# Fitting a nanobody to a DNA ligase D phosphoesterase domain

The target is a DNA ligase D 3'-phosphoesterase domain-containing protein: MPTFVVHEHWATAHHFDFRLEMDGVLKSWAVPKGPPLESGTKRLAIAVEDHALEYGSFEGTIPEGGYGAGKVTIWDRGEYVLMEREPHMILIDIQGARLRGPYVLIFMKEERGQEQWLLFKKSS

The starting nanobody, numbered sequentially along its chain: QLQLVESGGGLVQAGGSLRLSCTASGSTDDMGWFRQGPGKEREFVAVIDGDGGSTYYVDSVKGRFTISRDNAKNTLYLQMNSLKSEDTAVYYCAADSATDTKKFYWGKGTRVTVSS

Modelled complex:
């Protein structure tokens, strides 16, 4: 089964990176407030660069002066089942320690070259 | 197989209002509205969860559009107020089935034209 990982990143702005193993890479979204634990909460997720699969095991400090400088820890990890994938919608069943159950990513818009998505846990 | 049928589109002058409806052939979980303007890609408008307790809107429609649902009638609504020419689009209903969470379903759309 494909893997997911959530990195917690202590940079200039504290945020989370939500990553899905998909198409041989880690498809990644920055989630400023982190993935929701309860249904009903909808979170902004900003698509960022794909990462190599081996980055999913990374924890450490990225040096000052580089892109993404700061402390990175693994906040959650596990496997997921892909339920549906369309260009504007991804439906998954997450099997993590913190995140469990059906989640949806909905593409909202692209602005200034940046894709904005909505991430939420399904109520049922 | 879930079927979704939209209605309520039409021609309206800027500043006017329309109410769209979408009737589902069976029980649904999350439901939402998307739209596709002339020469543009389909974009998100609003979503409402299965029990109707949680909604989310794209910024461009906040305060003007209201999504709601009547689960007894398997019907989703979009109340569109203070319409602008940029709201001109084909509006699509989308939903997942309460019994088949492996697939998202789409309606065929209803056309809204906002004249200046």
């Amino acid at each position: 089964m494909p893997t997911f990982v959530v990195h917690e990143h202590w940079a200039t702005a504290h945020h989370f990176d939500f990553r899905l193993e998909m198409d041989g890479v880690l498809k990644s979204w920055a989630v400023p407030k982190g993935p929701p634990l309860e249904s009903g909460t909808k979170r902004l997720a900003i698509a960022v660069e794909d990462h190599a699969l081996e980055y999913g095991s990374f924890e450490g400090t990225i040096p000052e002066g580089g892109y993404g400088a700061g402390k990175v820890t693994i906040w959650d990890r596990g496997e997921y089942v892909l339920m549906e994938r369309e260009p504007h919608m991804i439906l998954i069943d997450i099997q993590g320690a913190r995140l469990r159950g059906p989640y949806v990513l909905i593409f909202m818009k692209e602005e200034r070259g940046q894709e904005q998505w909505l991430l939420f846990k399904k109520s049922s | 197989q879930l079927q979704l049928v939209e209605s309520g589109g039409g021609l309206v002058q800027a500043g006017g209002s329309l109410r769209l409806s979408c009737t589902a052939s069976g029980s649904t979980d999350d439901m939402g509205w998307f739209r596709q303007g002339p020469g543009k890609e389909r974009e998100f408008v609003a979503v409402i969860d299965g029990d109707g307790g949680s909604t989310y809107y794209v910024d461009s429609v906040k305060g003007r559009f209201t999504i709601s649902r009547d689960n007894a009638k398997n019907t989703l609504y979009l109340q569109m107020n203070s319409l602008k020419s940029e709201d001109t689009a084909v509006y699509y209903c989308a939903a997942d089935s309460a019994t088949d969470t492996k697939k998202f379903y789409w309606g065929k759309g209803t056309r809204v034209t906002v004249s200046s």

Every structure here is predicted, and every binding outcome is inferred from those structures rather than measured.

## The target's strands and C-terminal tail

What happens when the binder takes V47E, T101F and F104N? Its V47 rests on target K42, T101 grazes target M83 and L91, and F104 lies against target M89 with a backbone hydrogen bond to E84.

Computed binding goes down, so the starting design remains the baseline. The variant has no reliable placement, and no single edit can be blamed.

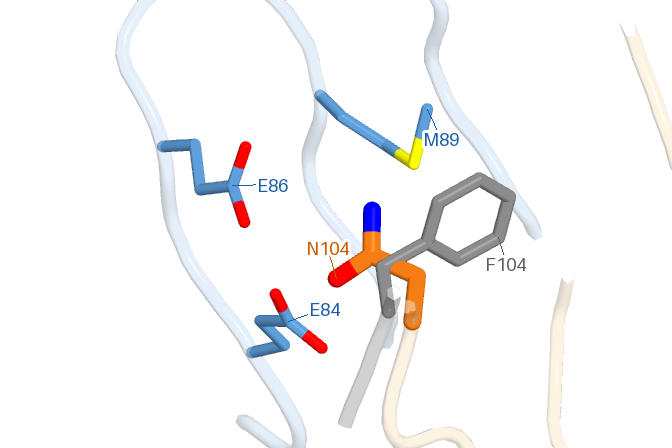
F104N is overlaid on the baseline pose near target E84, E86 and M89, with the old side chain gray, the new one orange and target residues blue. Throughout, dashed lines are the polar contacts of just the one model drawn; the text follows the consensus of the predictions, so the two can differ.

How do D29L and G50A fare? Binder D29 forms a salt bridge with target K122 and a hydrogen bond to S123, which binder G50 only brushes.

The pair is predicted to bind better and becomes the baseline. L29 lies against target S123, A50 makes a backbone hydrogen bond to it, and binder D30 gains a bond to its backbone. A closer fit around the tail may outweigh the lost salt bridge.

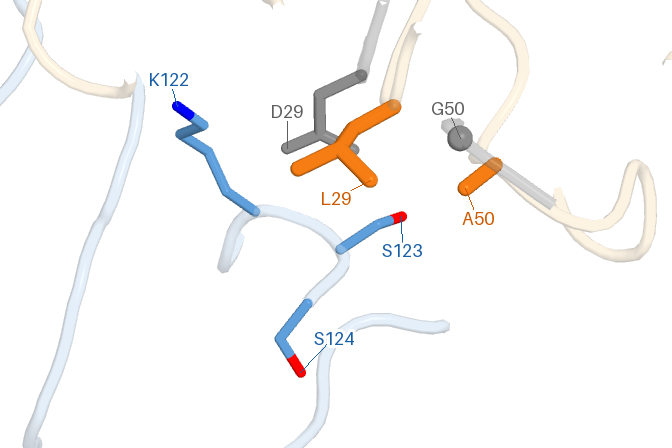
D29L and G50A appear beside target K122, S123 and S124.

What does K102G do, removing a binder side chain that leans on target M83?

Computed binding is about the same, and the baseline stays. Glycine only skims target M83 and L91, suggesting that the lysine's contact contributes little.

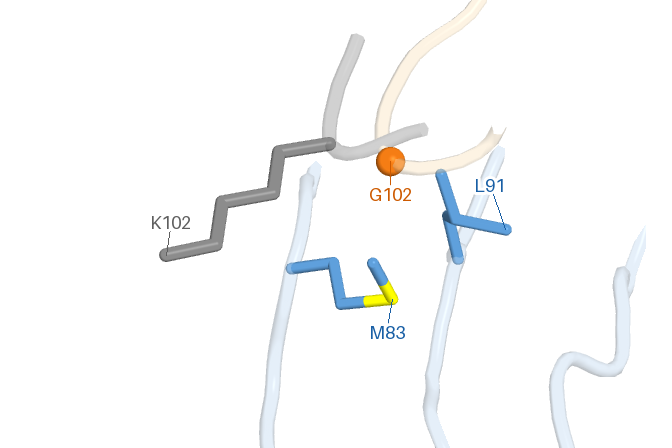
K102G is shown with target M83 and L91.

What about L29A with A50H, where binder L29 presses on target S123 and A50 bonds to it through the backbone?

Predicted binding holds level, so neither edit is kept. A29 scarcely reaches the tail, while H50 keeps the backbone bond, adds another hydrogen bond to target S123 and touches S123 and S124. Binder K103 also gains contact with target E84, and binder W106 a hydrogen bond to target E86. Gains and losses may cancel.

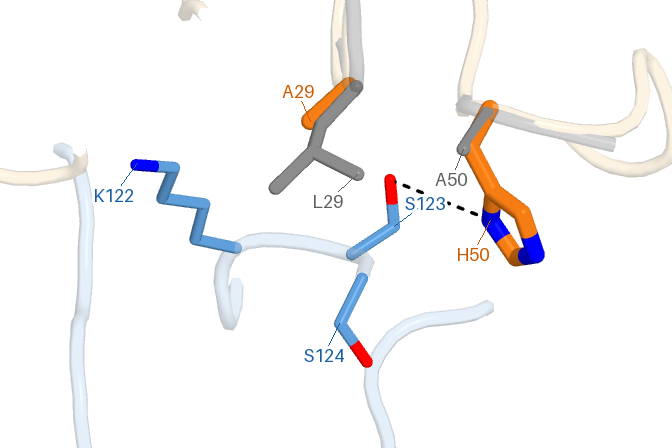
A50H and L29A are drawn with target K122, S123 and S124.

How does the binder respond to D30L, Y56N and F104I? Its D30 hydrogen-bonds to target S123, Y56 covers target K42, M108 and L118, and F104 meets target M89, V104 and K122 besides bonding to E84.

This is expected to be a far weaker binder and is dropped. No dependable pose emerges. Losing a hydrogen-bonding carboxylate and two aromatic rings is a plausible cause, though their shares cannot be separated.

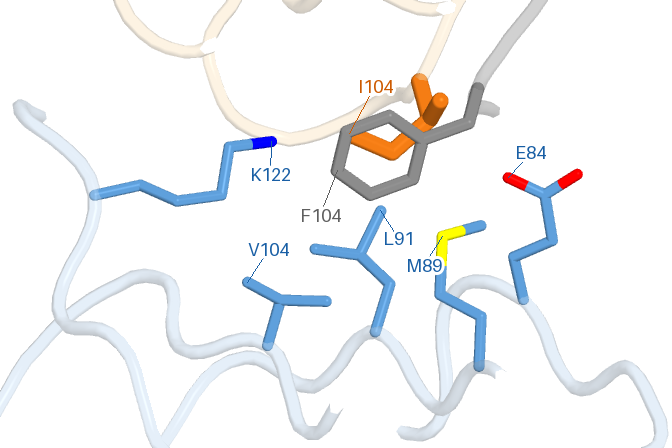
F104I appears among target E84, M89, L91, V104 and K122.

## Around target G40 and K42

What follows from L29Q and S54Y? Binder L29 touches target S123, while S54 sits against target G40 and hydrogen-bonds to its backbone and to K42.

The calculation strongly disfavors the pair, and the baseline stands. The binder's position becomes uncertain, perhaps because tyrosine cannot fit where serine does, though L29Q may contribute.

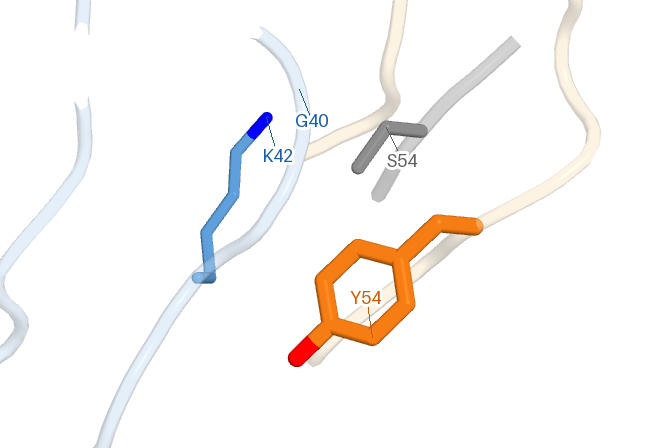
S54Y is shown beside target G40 and K42.

And what of S54F alone, replacing the same binder serine at target G40 and K42?

Computed binding falls sharply, so serine stays. Again no pose is trustworthy, and here one edit is responsible. Both aromatic replacements fit the inference that this spot needs a small hydrogen-bonding side chain.

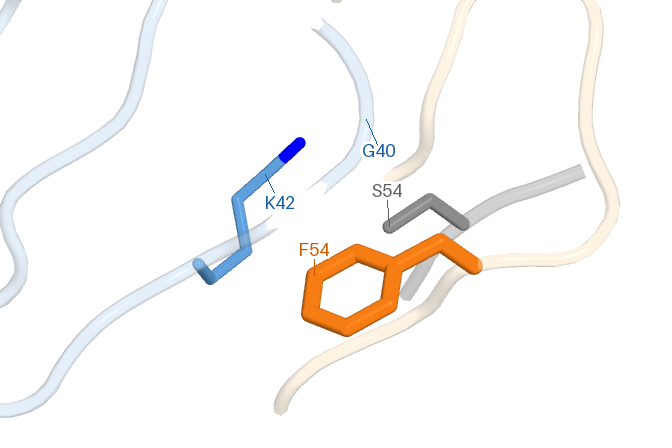
S54F is drawn with target G40 and K42.

Next door, binder T55 only grazes target K42, so what does T55Q do?

It is predicted to diminish binding and is set aside. Q55 finds no lasting contact, and binder F104 loses its backbone hydrogen bond to target E84. Branched threonine suits a strand, so replacing it may shift how the binder sits.

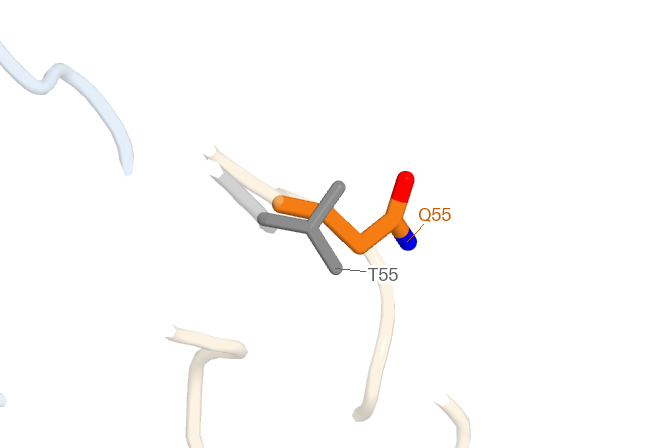
T55Q is shown with no target residue close enough to draw.

## The binder's CDR3 loop and the contacts around it

What comes of D96N, A98S and T101P in the binder's third antigen-binding loop, CDR3? D96 has a salt bridge with target K122, T101 a backbone hydrogen bond to that lysine, and A98 no consistent partner.

The variant is predicted to bind far worse and is discarded. It cannot be placed with confidence. Proline restricts the backbone and may distort the loop, but this trial does not isolate it.

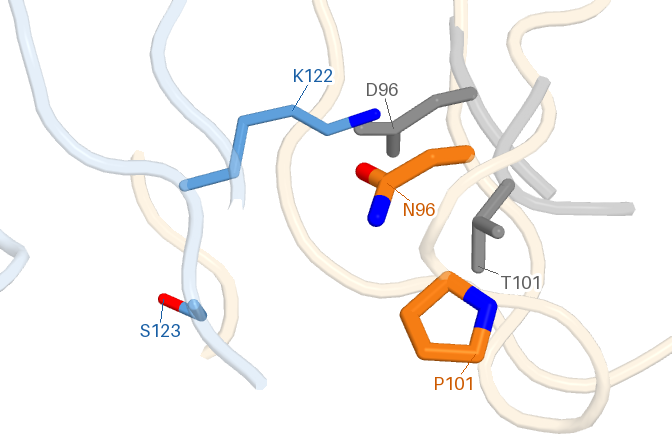
T101P and D96N appear near target K122 and S123.

How does K103R fare, given that binder K103 lightly brushes target E84 and L91?

The calculation shows no real preference, and the baseline keeps lysine. Arginine makes the same faint contacts with the same charge, which probably explains the tie.

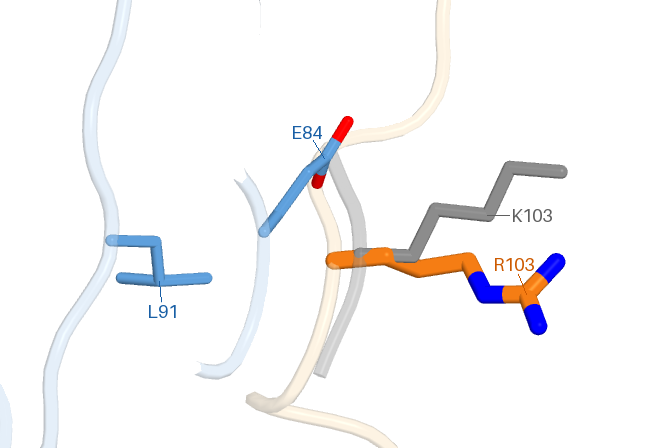
K103R is shown with target E84 and L91.

What if the binder takes D30L and A50L, at two positions that hydrogen-bond to target S123?

Computed binding drops steeply, and both edits are left behind. There is no reliable pose. Both trials containing D30L fare badly, consistent with a need for aspartate's hydrogen bonds, although neither tests it alone.

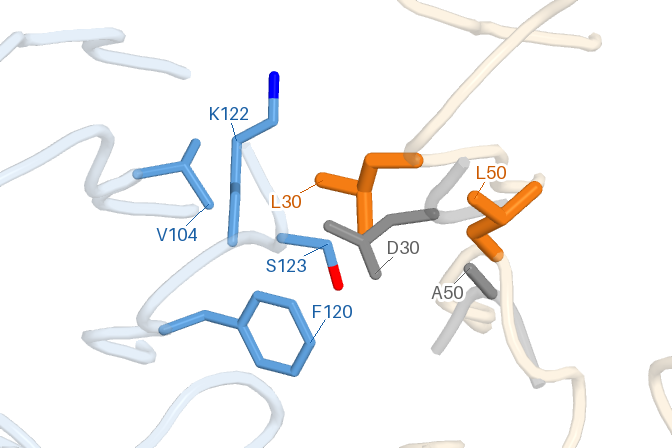
D30L and A50L are drawn with target V104, F120, K122 and S123.

Where do A50D, T55Q and Y56L lead? Binder A50 bonds to target S123, T55 skims target K42, and Y56 rests on target K42, M108 and L118.

A much weaker binder is expected, so the baseline holds. Its placement is unresolved. The loss exceeds that of T55Q alone, suggesting a further cost from the new charge, the missing ring or both.

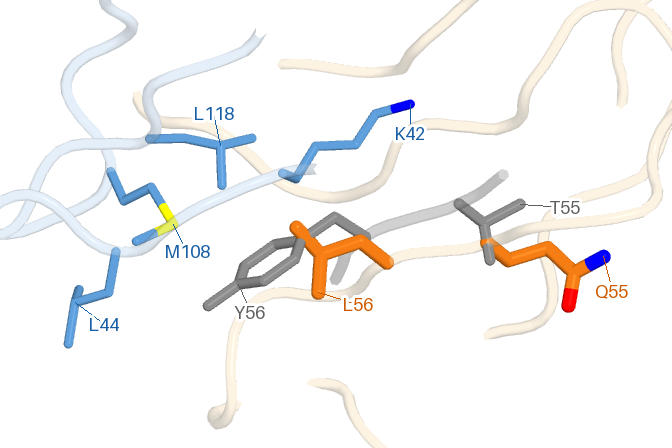
Y56L and T55Q appear with target K42, L44, M108 and L118.

What does A98S do by itself, at a binder position with no stable target contact?

Predicted binding hardly moves, and alanine is retained. Serine finds no steady partner either, so the earlier loss with this edit more likely comes from D96N, T101P or the combination.

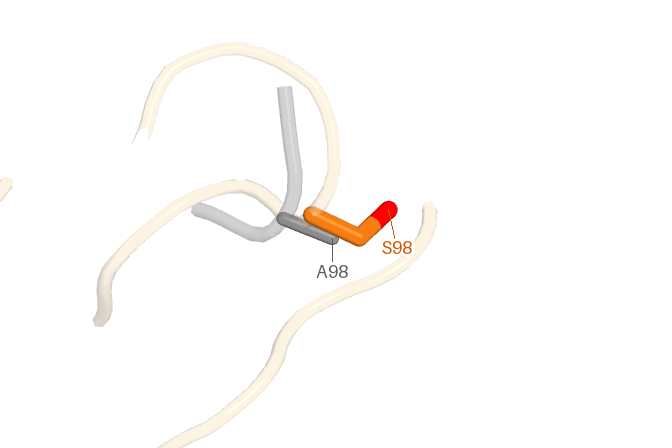
A98S is shown with no target residue within drawing range.

How about D96T, where binder D96 both lies against target K122 and forms a salt bridge with it?

This edit is predicted to boost binding and joins the baseline. T96 still touches target K122, whose backbone hydrogen bond with binder T101 gives way to one with binder S97. Threonine may settle the loop in a way that is worth more than the charge pair.

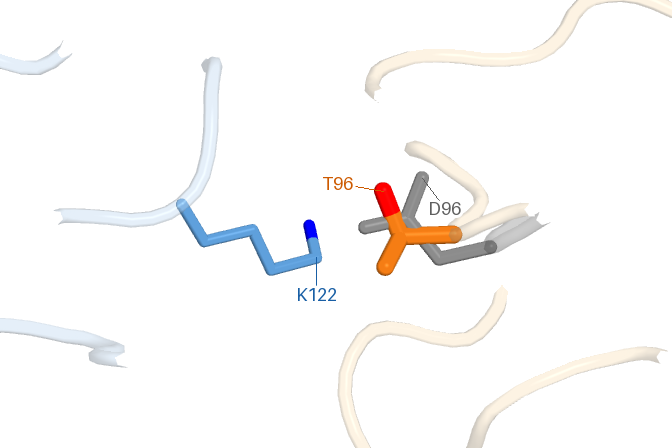
D96T is drawn beside target K122.

## The binder's CDR1 loop and its neighbors

What is the effect of D30E with D49S? Binder D30 contacts target F120 and hydrogen-bonds to S123, while D49 only just reaches target G40, K42 and S123.

The pair is heavily disfavored by the calculation and is not kept. The binder docks differently: S49 meets target E84, and E30 makes backbone-mediated hydrogen bonds with target E86 and H88, close to E86's like charge. Glutamate may be too long for the original site, or D49 may support the binder's shape.

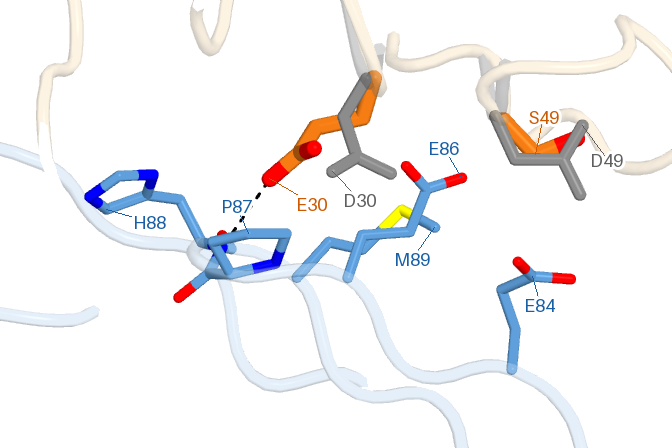
D30E and D49S appear near target E84, E86, P87, H88 and M89, with the baseline overlaid on the variant's pose.

What do L29F, V47L and S97R bring? Binder L29 lies along target S123 and S124, V47 touches target K42, and S97 has a backbone hydrogen bond to target K122.

Computed binding goes far down, leaving the baseline in place. No convincing pose forms. All three side chains grow, so crowding is plausible, but its source is unclear.

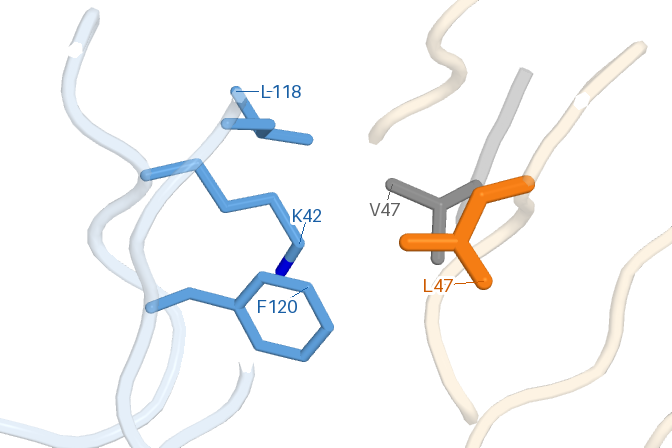
V47L is shown with target K42, L118 and F120.

How do L29D, K102Y and K103R play out? Binder L29 contacts target S123 and S124, K102 leans on target M83, and K103 grazes target E84 and L91.

The calculation favors this variant, which becomes the baseline. D29 regains its salt bridge with target K122 and touches S123, Y102 rests on target M83, and R103 stays peripheral. Since K103R alone changes little, the salt bridge or the tyrosine probably helps, but neither is isolated. Aspartate's return also hints that G50A drives the earlier gain.

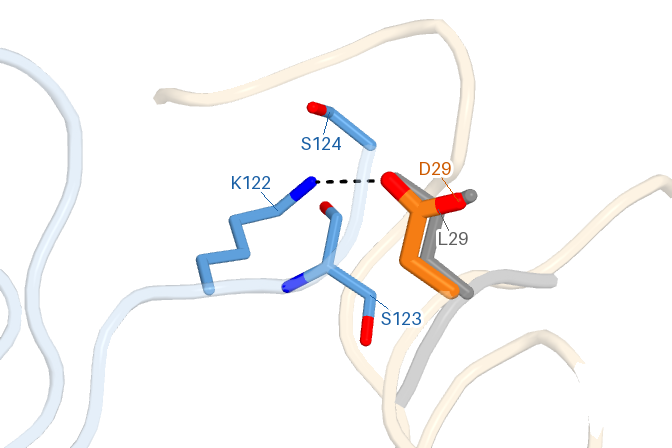
L29D is drawn with target K122, S123 and S124.

## The interface as a whole

The best design carries G50A, D96T, K102Y and K103R. Its interface is confidently modelled, and it is predicted to bind far better than the start.

Its sequence: QLQLVESGGGLVQAGGSLRLSCTASGSTDDMGWFRQGPGKEREFVAVIDADGGSTYYVDSVKGRFTISRDNAKNTLYLQMNSLKSEDTAVYYCAATSATDTYRFYWGKGTRVTVSS

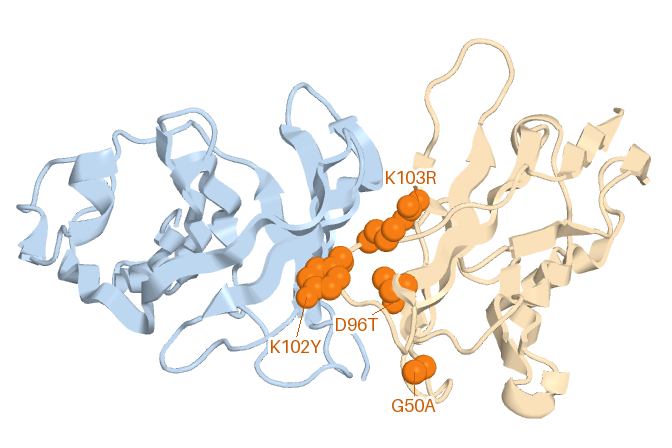
The final complex shows the target in pale blue and the binder in pale orange, with side chains that differ from the start as orange spheres.

The predictions favor a binder that holds the target's K122 and S123 with compact, mostly polar residues. Binder D29 supplies a salt bridge, D30 supplies hydrogen bonds, A50 and S97 add backbone bonds, and threonine is preferred to aspartate at 96. At target G40 and K42, the calculation favors a small hydrogen-bonding serine at binder position 54, with threonine kept at 55.

Across the target's strands, the favored design relies on aromatic rings: binder F34 on target M89 and I106, F44 on I106 and M108, Y56 on K42, M108 and L118, and F104 and W106 around M89. Binder V47 rests on target K42, and binder D59 pairs with target K109. None of these positions is tested alone, so their importance is inferred.

Binder positions 98, 102 and 103 tolerate the single edits tried. The predictions argue against aromatic rings at 54 and glutamine at 55. Less certainly, because the edits come in groups, they also disfavor proline at 101 and replacing D30, V47, Y56 or F104.